# Fitting a nanobody to holo-[acyl-carrier-protein] synthase

An aspartate sits in a surface loop of holo-[acyl-carrier-protein] synthase from Bacillales, just ahead of a phenylalanine and a proline. This enzyme is our target, and the loop lies within the site where our nanobody binder is modelled to dock. All structures and binding outcomes here are computational estimates, and none has been measured.

Target sequence: MIVGIGIDLVEMQRIKEMIEKQPKFLDRILTENEMTVFHSLSKKRQVEFLAGRFAAKEACSKAFGTGIGKEISFQDIEILNDEKGKPILKVDFPYIAHISITHTEHYAAAQVVFEEIR

Starting nanobody: QLQLVESGGGLVQPGGSLRLSCEASGFAVSEYAMYWYRQAPGKQRELVAFITSRGRINYADSVKGRFTISRDNAKNTVYLQMNSLRPEDTAIYYCVTRRWSNVEPEVYWGKGTPVTVSS

The two are predicted to dock like this:
Amino acid sequence: MIVGIGIDLVEMQRIKEMIEKQPKFLDRILTENEMTVFHSLSKKRQVEFLAGRFAAKEACSKAFGTGIGKEISFQDIEILNDEKGKPILKVDFPYIAHISITHTEHYAAAQVVFEEIR
Amino acid sequence: QLQLVESGGGLVQPGGSLRLSCEASGFAVSEYAMYWYRQAPGKQRELVAFITSRGRINYADSVKGRFTISRDNAKNTVYLQMNSLRPEDTAIYYCVTRRWSNVEPEVYWGKGTPVTVSS
């Protein structure tokens, strides 16, 4: 049974500016494991990666029913790809998580669906 | 093997208090998120509270302000302090954890400890 759905849309230009002008933003959004992946990417891929992860983490908090802040932070949510390149959302919420991330030249979008644990 | 053993359930009057304990073995309670679920007769299991591996705490709306989850790493134990108990809190209470291995987490349930709130 589905218990929550969240979606978020992020402008790529906003992410480009944050990388350039606010390097502490990276430390707040990405986990250590995600940061390792981020630094292994080209500059173009870095923008796509961060935009996708930011959108995904916002979508995750919406699906749970709270915003980022008091009860959940960006560091509580980790999205890494499996061997086939599929994003896997790891979060300590008591649900099975399903996630999809996509982007265009100008936007990244993510959707998160939570199901009850069987 | 990973095991969870609940204790502290019993019979209590409305307005009373109980403290449930969940002793873990086979892992440290700080490694994974720890959850309390309950199941009343004829009802589905429902989440009561949880504490993340990073220490963030969440409560179901129905228990917020009355129940407190806590973790004692030295005793490898998670607690659920239940105050201002109501008849609707009557249920079997389960300690639960999840271990991530791949795509889906492996879920481990304790055997449960019964709580009855009645006059």

Numbering runs sequentially along each chain and follows no antibody scheme, which makes the target's aspartate D92. Substitutions are always in the binder. Each mutant is built on the best design so far, called the incumbent, and compared with it.

## Around the target's D92 and D76

Against the starting design, the A33H+T52R+R54Y mutant loses heavily on predicted affinity. Originally, the binder's small A33 and T52 rest against target D92, while its R54 forms a salt bridge with target D76. The mutant has no reliable modelled pose. Crowding around D92 and loss of the charge pair are both plausible causes, but their effects cannot be separated.

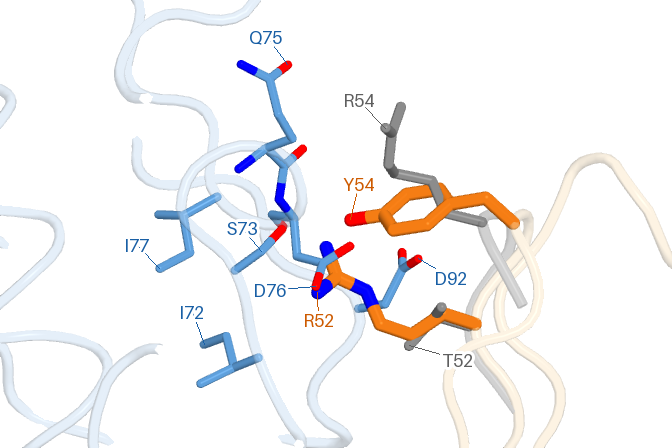
T52R and R54Y overlaid on the incumbent's pose near target S73, D76 and D92, with old side chains gray, new ones orange and target residues blue. Here and below, any dashes link polar atoms that lie close in one sampled model; the text follows the consensus of the predictions, so the two can differ.

Consider T52H+R54E+R98W. Relative to the incumbent, predicted affinity is sharply lowered. In the binder's CDR3, R98 normally hydrogen-bonds to the backbone of target V91, F93 and Y95 and lies against I117. The new contacts are uncertain, but tryptophan is unlikely to reproduce those bonds. The other substitutions add bulk beside target D92 and put a negative charge near the acidic D76.

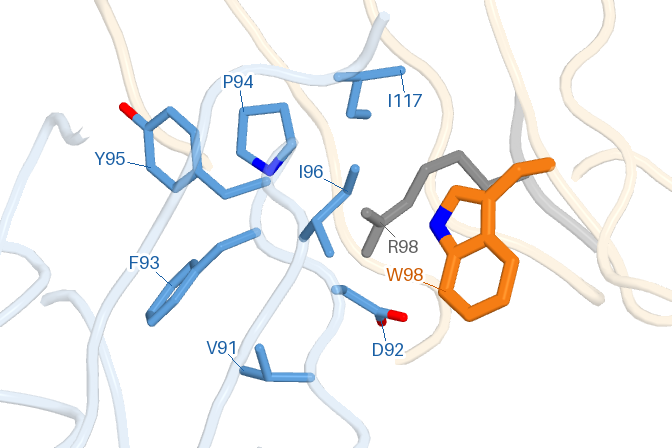
R98W overlaid on the incumbent's pose, with target V91 through I96 and I117.

Under R54L, computed affinity moves downward. Here the arginine that pairs with target D76 is changed alone. The mutant cannot be placed with confidence, but leucine cannot form a salt bridge, so the result suggests that the charge pair is worth keeping.

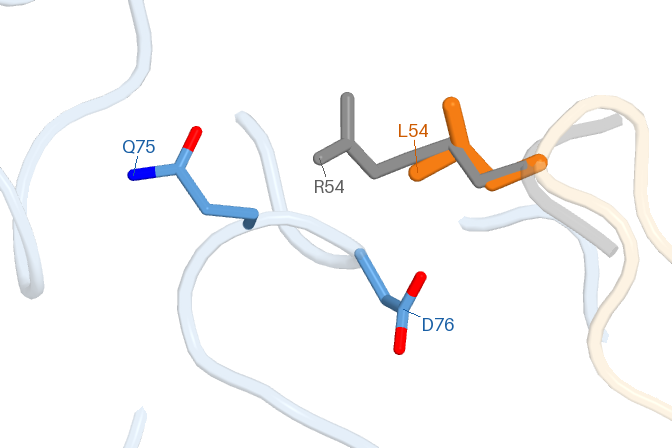
R54L beside target Q75 and D76.

With S53D, the binder is predicted to rank far below the incumbent. Binder S53 hydrogen-bonds to target D92 through both its backbone and its hydroxyl. No dependable pose emerges for the mutant, and the likely trouble is that a hydrogen-bond donor has become a carboxylate facing another carboxylate.

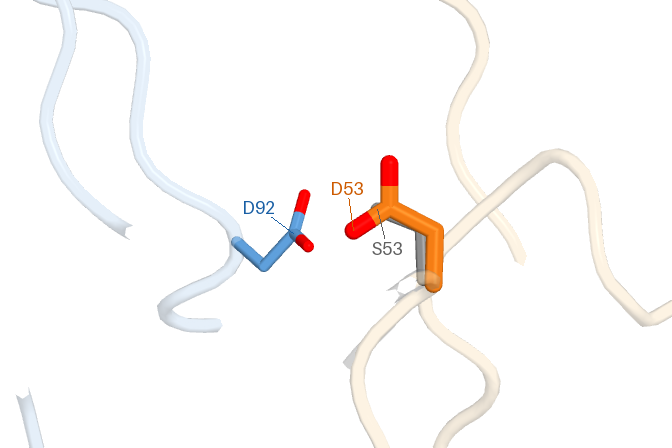
S53D overlaid on the incumbent's pose beside target D92.

The R56L+R98Q+V103T mutant is modelled as a worse binder than the incumbent. Binder R56 ordinarily pairs with target D76 and bonds to the K70 backbone, binder R98 holds the target loop, and binder V103 touches target I88. Both positive charges go, and a nonpolar side chain becomes more polar. With the pose unresolved, no single substitution can take the blame.

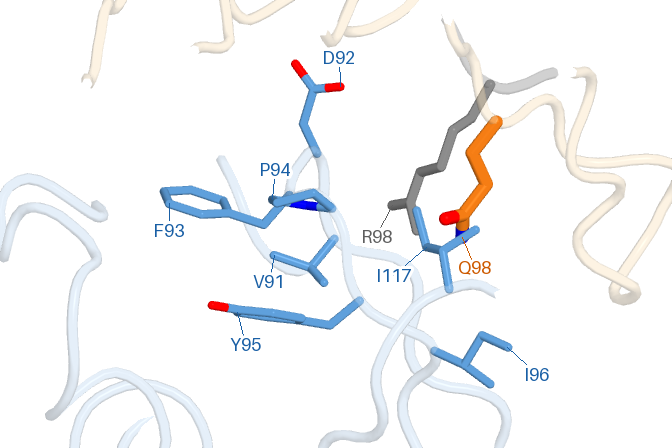
R98Q with target V91, F93, Y95 and I117.

Introduce A33K and what you get is a steep decline in predicted binding. The alanine's methyl group lies directly against target D92. A lysine might seem a natural partner for that acid, but the mutant yields no trustworthy pose, probably because there is too little room for a long side chain.

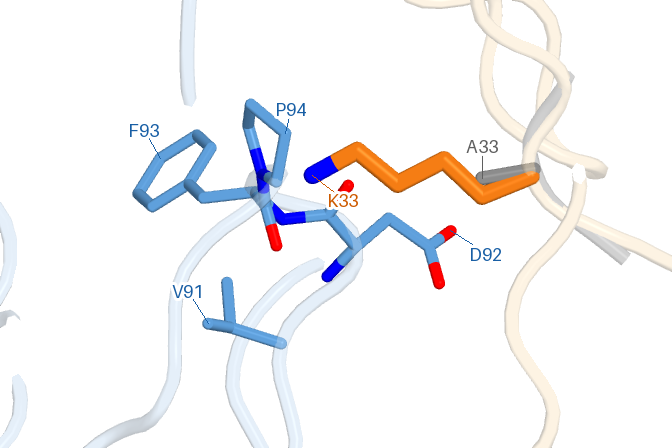
A33K overlaid on the incumbent's pose near target V91, D92, F93 and P94.

## The target's loop backbone and the E71 edge

Against the incumbent, still the starting design, A28T+N58R+R98Q roughly ties on predicted affinity. Binder position 28 has no lasting contact before or after. Binder N58 only grazes target F64 and E71, whereas R58 forms a salt bridge with E71 and bonds to its backbone.

Meanwhile, binder Q98 keeps only the backbone bond to target Y95, and binder Y35 shifts its backbone bond from target D92 to F93. A gain at 58 may be offsetting a loss at 98, so a tie need not mean that each substitution is neutral.

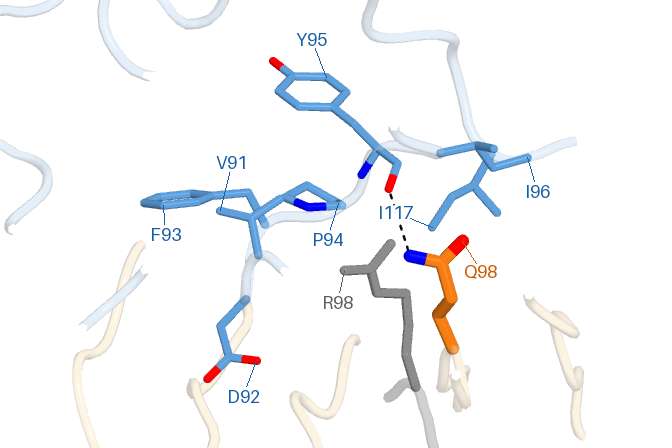
R98Q alongside target V91 through I96 and I117.

Consider A33L+Y35T+R54F. Expected affinity is lowered relative to the incumbent. Binder Y35 normally lies against target D92 and P94 and bonds to the D92 backbone, a reach that threonine lacks. The mutant also enlarges A33 and removes the charge of R54. Its placement is uncertain, and any of these changes could contribute.

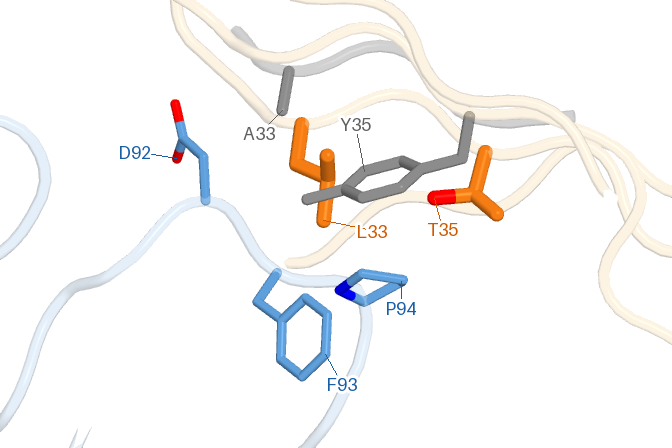
A33L and Y35T near target D92, F93 and P94.

Under R56L+N58R+R98M, predicted affinity hardly moves. Binder L56 gives up the arginine's links to target K70 and D76 and rests against E71. Binder R58 lies against target F64 and pairs with E71, while binder M98 touches target I117 but makes no bonds to the loop backbone.

Elsewhere, binder Y35 again switches its bond from target D92 to F93 and now meets I117, and binder V103 reaches target D82. The new contacts may make up for the lost ones.

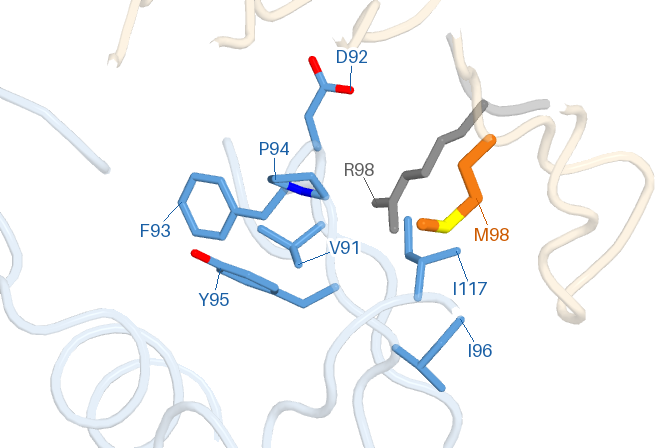
R98M with target V91, F93, Y95 and I117.

With R56N, the binder is expected to rank alongside the incumbent. The asparagine hydrogen-bonds to target D76 and touches E71, and binder N58 gains a hydrogen bond to that same glutamate. The salt bridge from position 56 thus appears replaceable. As with the other ties, the substitution is not carried forward.

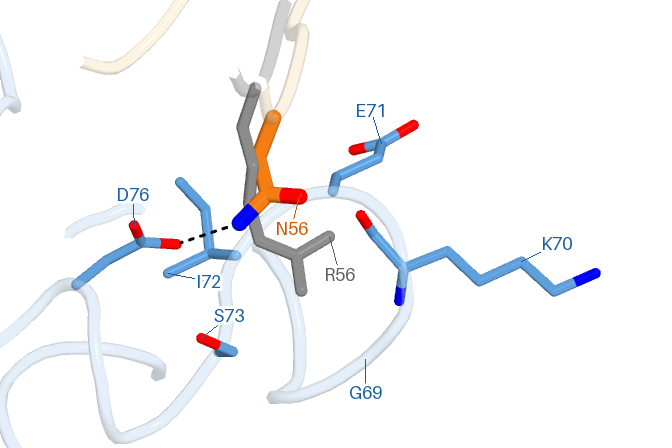
R56N among target K70, E71, S73 and D76.

The Y35I mutant is computed to be a worse binder than the incumbent. Isoleucine is hydrophobic, but it has neither the ring that lies against target D92 and P94 nor the hydroxyl that reaches the backbone. Although the mutant's contacts cannot be read reliably, the tyrosine's shape, its hydrogen bond or both seem to matter.

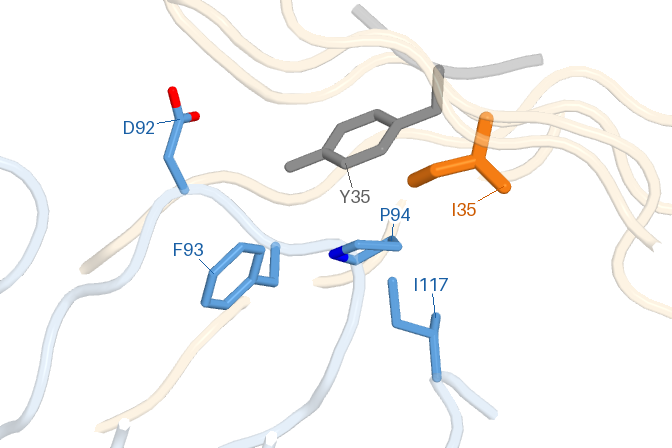
Y35I near target D92, F93, P94 and I117.

## CDR3 and the target strand at K90

Introduce Y32N+N102G+V107N and what you get is a large improvement in predicted binding. Binder N102 only brushes target I88 and K90, but G102 hydrogen-bonds to K90 through its own backbone, and neighbouring binder V103 gains contact with target D82. Binder position 32 has no steady contact in either form, and N107 retains little of the valine's contact with target I117.

Glycine can adopt backbone angles that other residues find costly, which may let CDR3 settle against the strand. No mutant isolates it, however, so the credit belongs to the set. All three substitutions pass into the new incumbent.

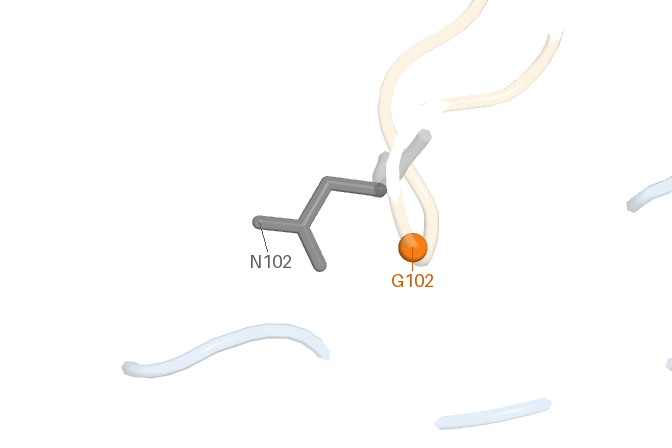
N102G, with the previous binder overlaid on the new pose and no target residue close enough to be drawn.

## Around the target's F64 and F93

Against this incumbent, the N58R mutant wins on predicted affinity. Where asparagine only skims target F64, arginine lies against it and hydrogen-bonds to its backbone. Binder T52 also picks up contact with target F93. The longer side chain seems to span a gap, which fits the idea that it offset losses in the earlier ties containing it. N58R is carried forward.

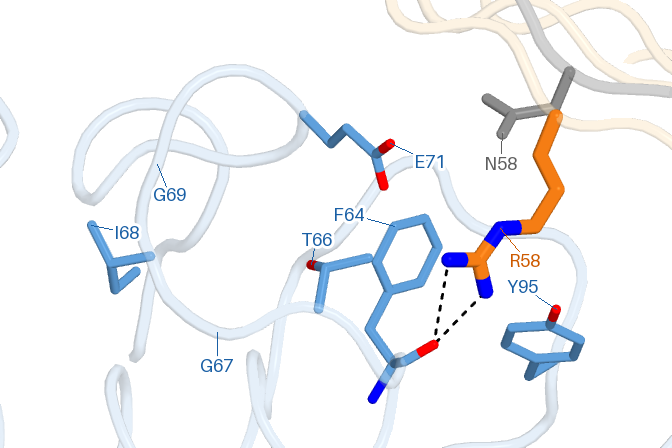
N58R with target F64, T66, E71 and Y95.

Consider T52Y. Relative to the incumbent, modelled affinity is greatly lowered. Threonine touches target D92 and F93, while tyrosine keeps F93, leaves D92 and extends to F64 and I72.

Its neighbours shift too. Binder R56 loses its packing and salt bridge with target D76 and bonds to the E71 backbone, and binder R54 trades contact with target Q75 for a bond to S73. The large ring probably disturbs the seating of CDR2, at a cost that its new contacts do not repay.

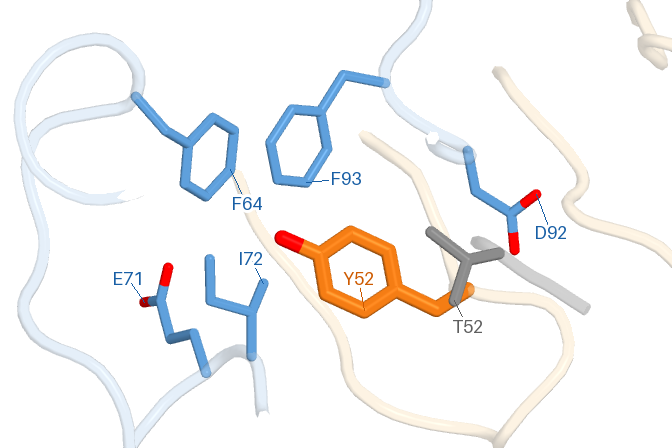
T52Y among target F64, I72, D92 and F93.

Under R56L, predicted affinity moves upward. The arginine's contacts with target D76 and the K70 backbone disappear, while leucine keeps contact with E71 and adds F64. Also lost are the packing of binder Y35 against target D92, that of binder R54 against target Q75, and the bond from binder R58 to the target's F64 backbone.

Covering the hydrophobic F64 plausibly outweighs these losses, since exposed polar contacts must compete with water. The earlier mutants containing R56L also replaced R98 and were built on a different incumbent, either of which may have hidden a benefit. R56L joins the incumbent.

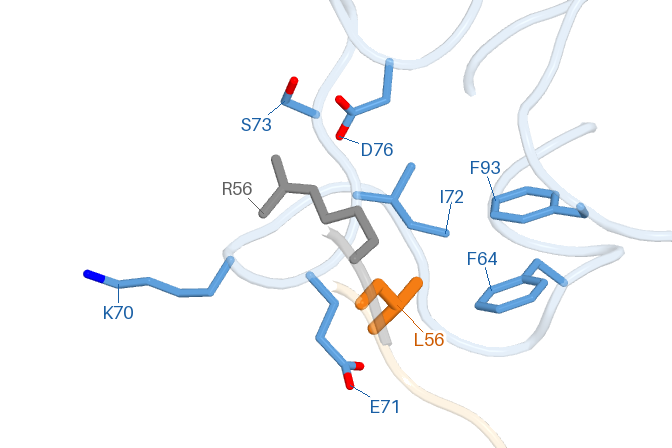
R56L with target F64, K70, E71 and D76.

With R98P, the binder is predicted to rank far below the incumbent. Arginine bonds to the backbone of target F93 and Y95, whereas proline makes no lasting contact. Binder Y35 also loses its bond to target D92, binder G102 its bond to target K90, and binder V103 its contact with target L80. Glutamine and methionine at 98 both appear in mutants that tie, so proline probably does more than remove hydrogen bonds: its rigid ring may distort CDR3.

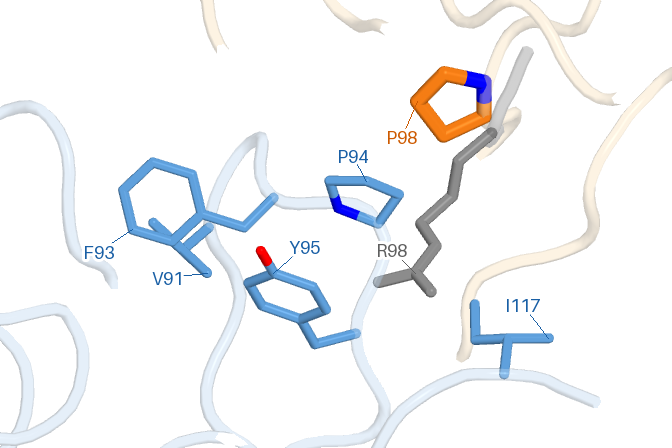
R98P near target V91, F93, P94, Y95 and I117.

## The whole interface

The best design in the series carries Y32N+R56L+N58R+N102G+V107N. It is predicted to bind far better than the starting nanobody, and its interface is modelled with confidence.

Final nanobody: QLQLVESGGGLVQPGGSLRLSCEASGFAVSENAMYWYRQAPGKQRELVAFITSRGLIRYADSVKGRFTISRDNAKNTVYLQMNSLRPEDTAIYYCVTRRWSGVEPENYWGKGTPVTVSS

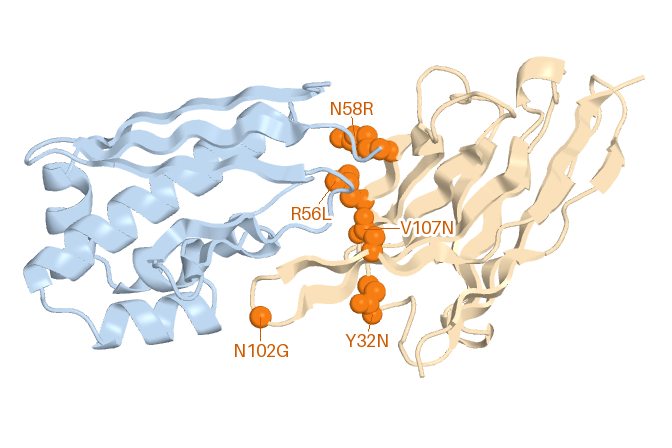
The final complex, with the target pale blue, the binder pale orange and the side chains that differ from the start shown as orange spheres.

The predictions favor a close fit around target D92, with small side chains at binder positions 33 and 52 and a hydrogen-bonding serine at 53. Binder Y35 and R98 hold the backbone of that loop, while binder Y35, L47 and F50 cover target P94. In CDR2, the preferred pattern is a positive charge at 54 for target D76, a hydrophobic leucine at 56 for target F64, and an arginine at 58, which in the final model lies against F64 and pairs with target E71.

Along the target's strands, the favored binder places W100 and the G102 backbone at target K90, and V103 against target L80, D82 and I88. Its glycine is supported only together with asparagines at 32 and 107. The predictions argue against bulk at binder positions 33 and 52, an acid at 53, removal of the tyrosine at 35 or the positive charge at 54, and proline at 98.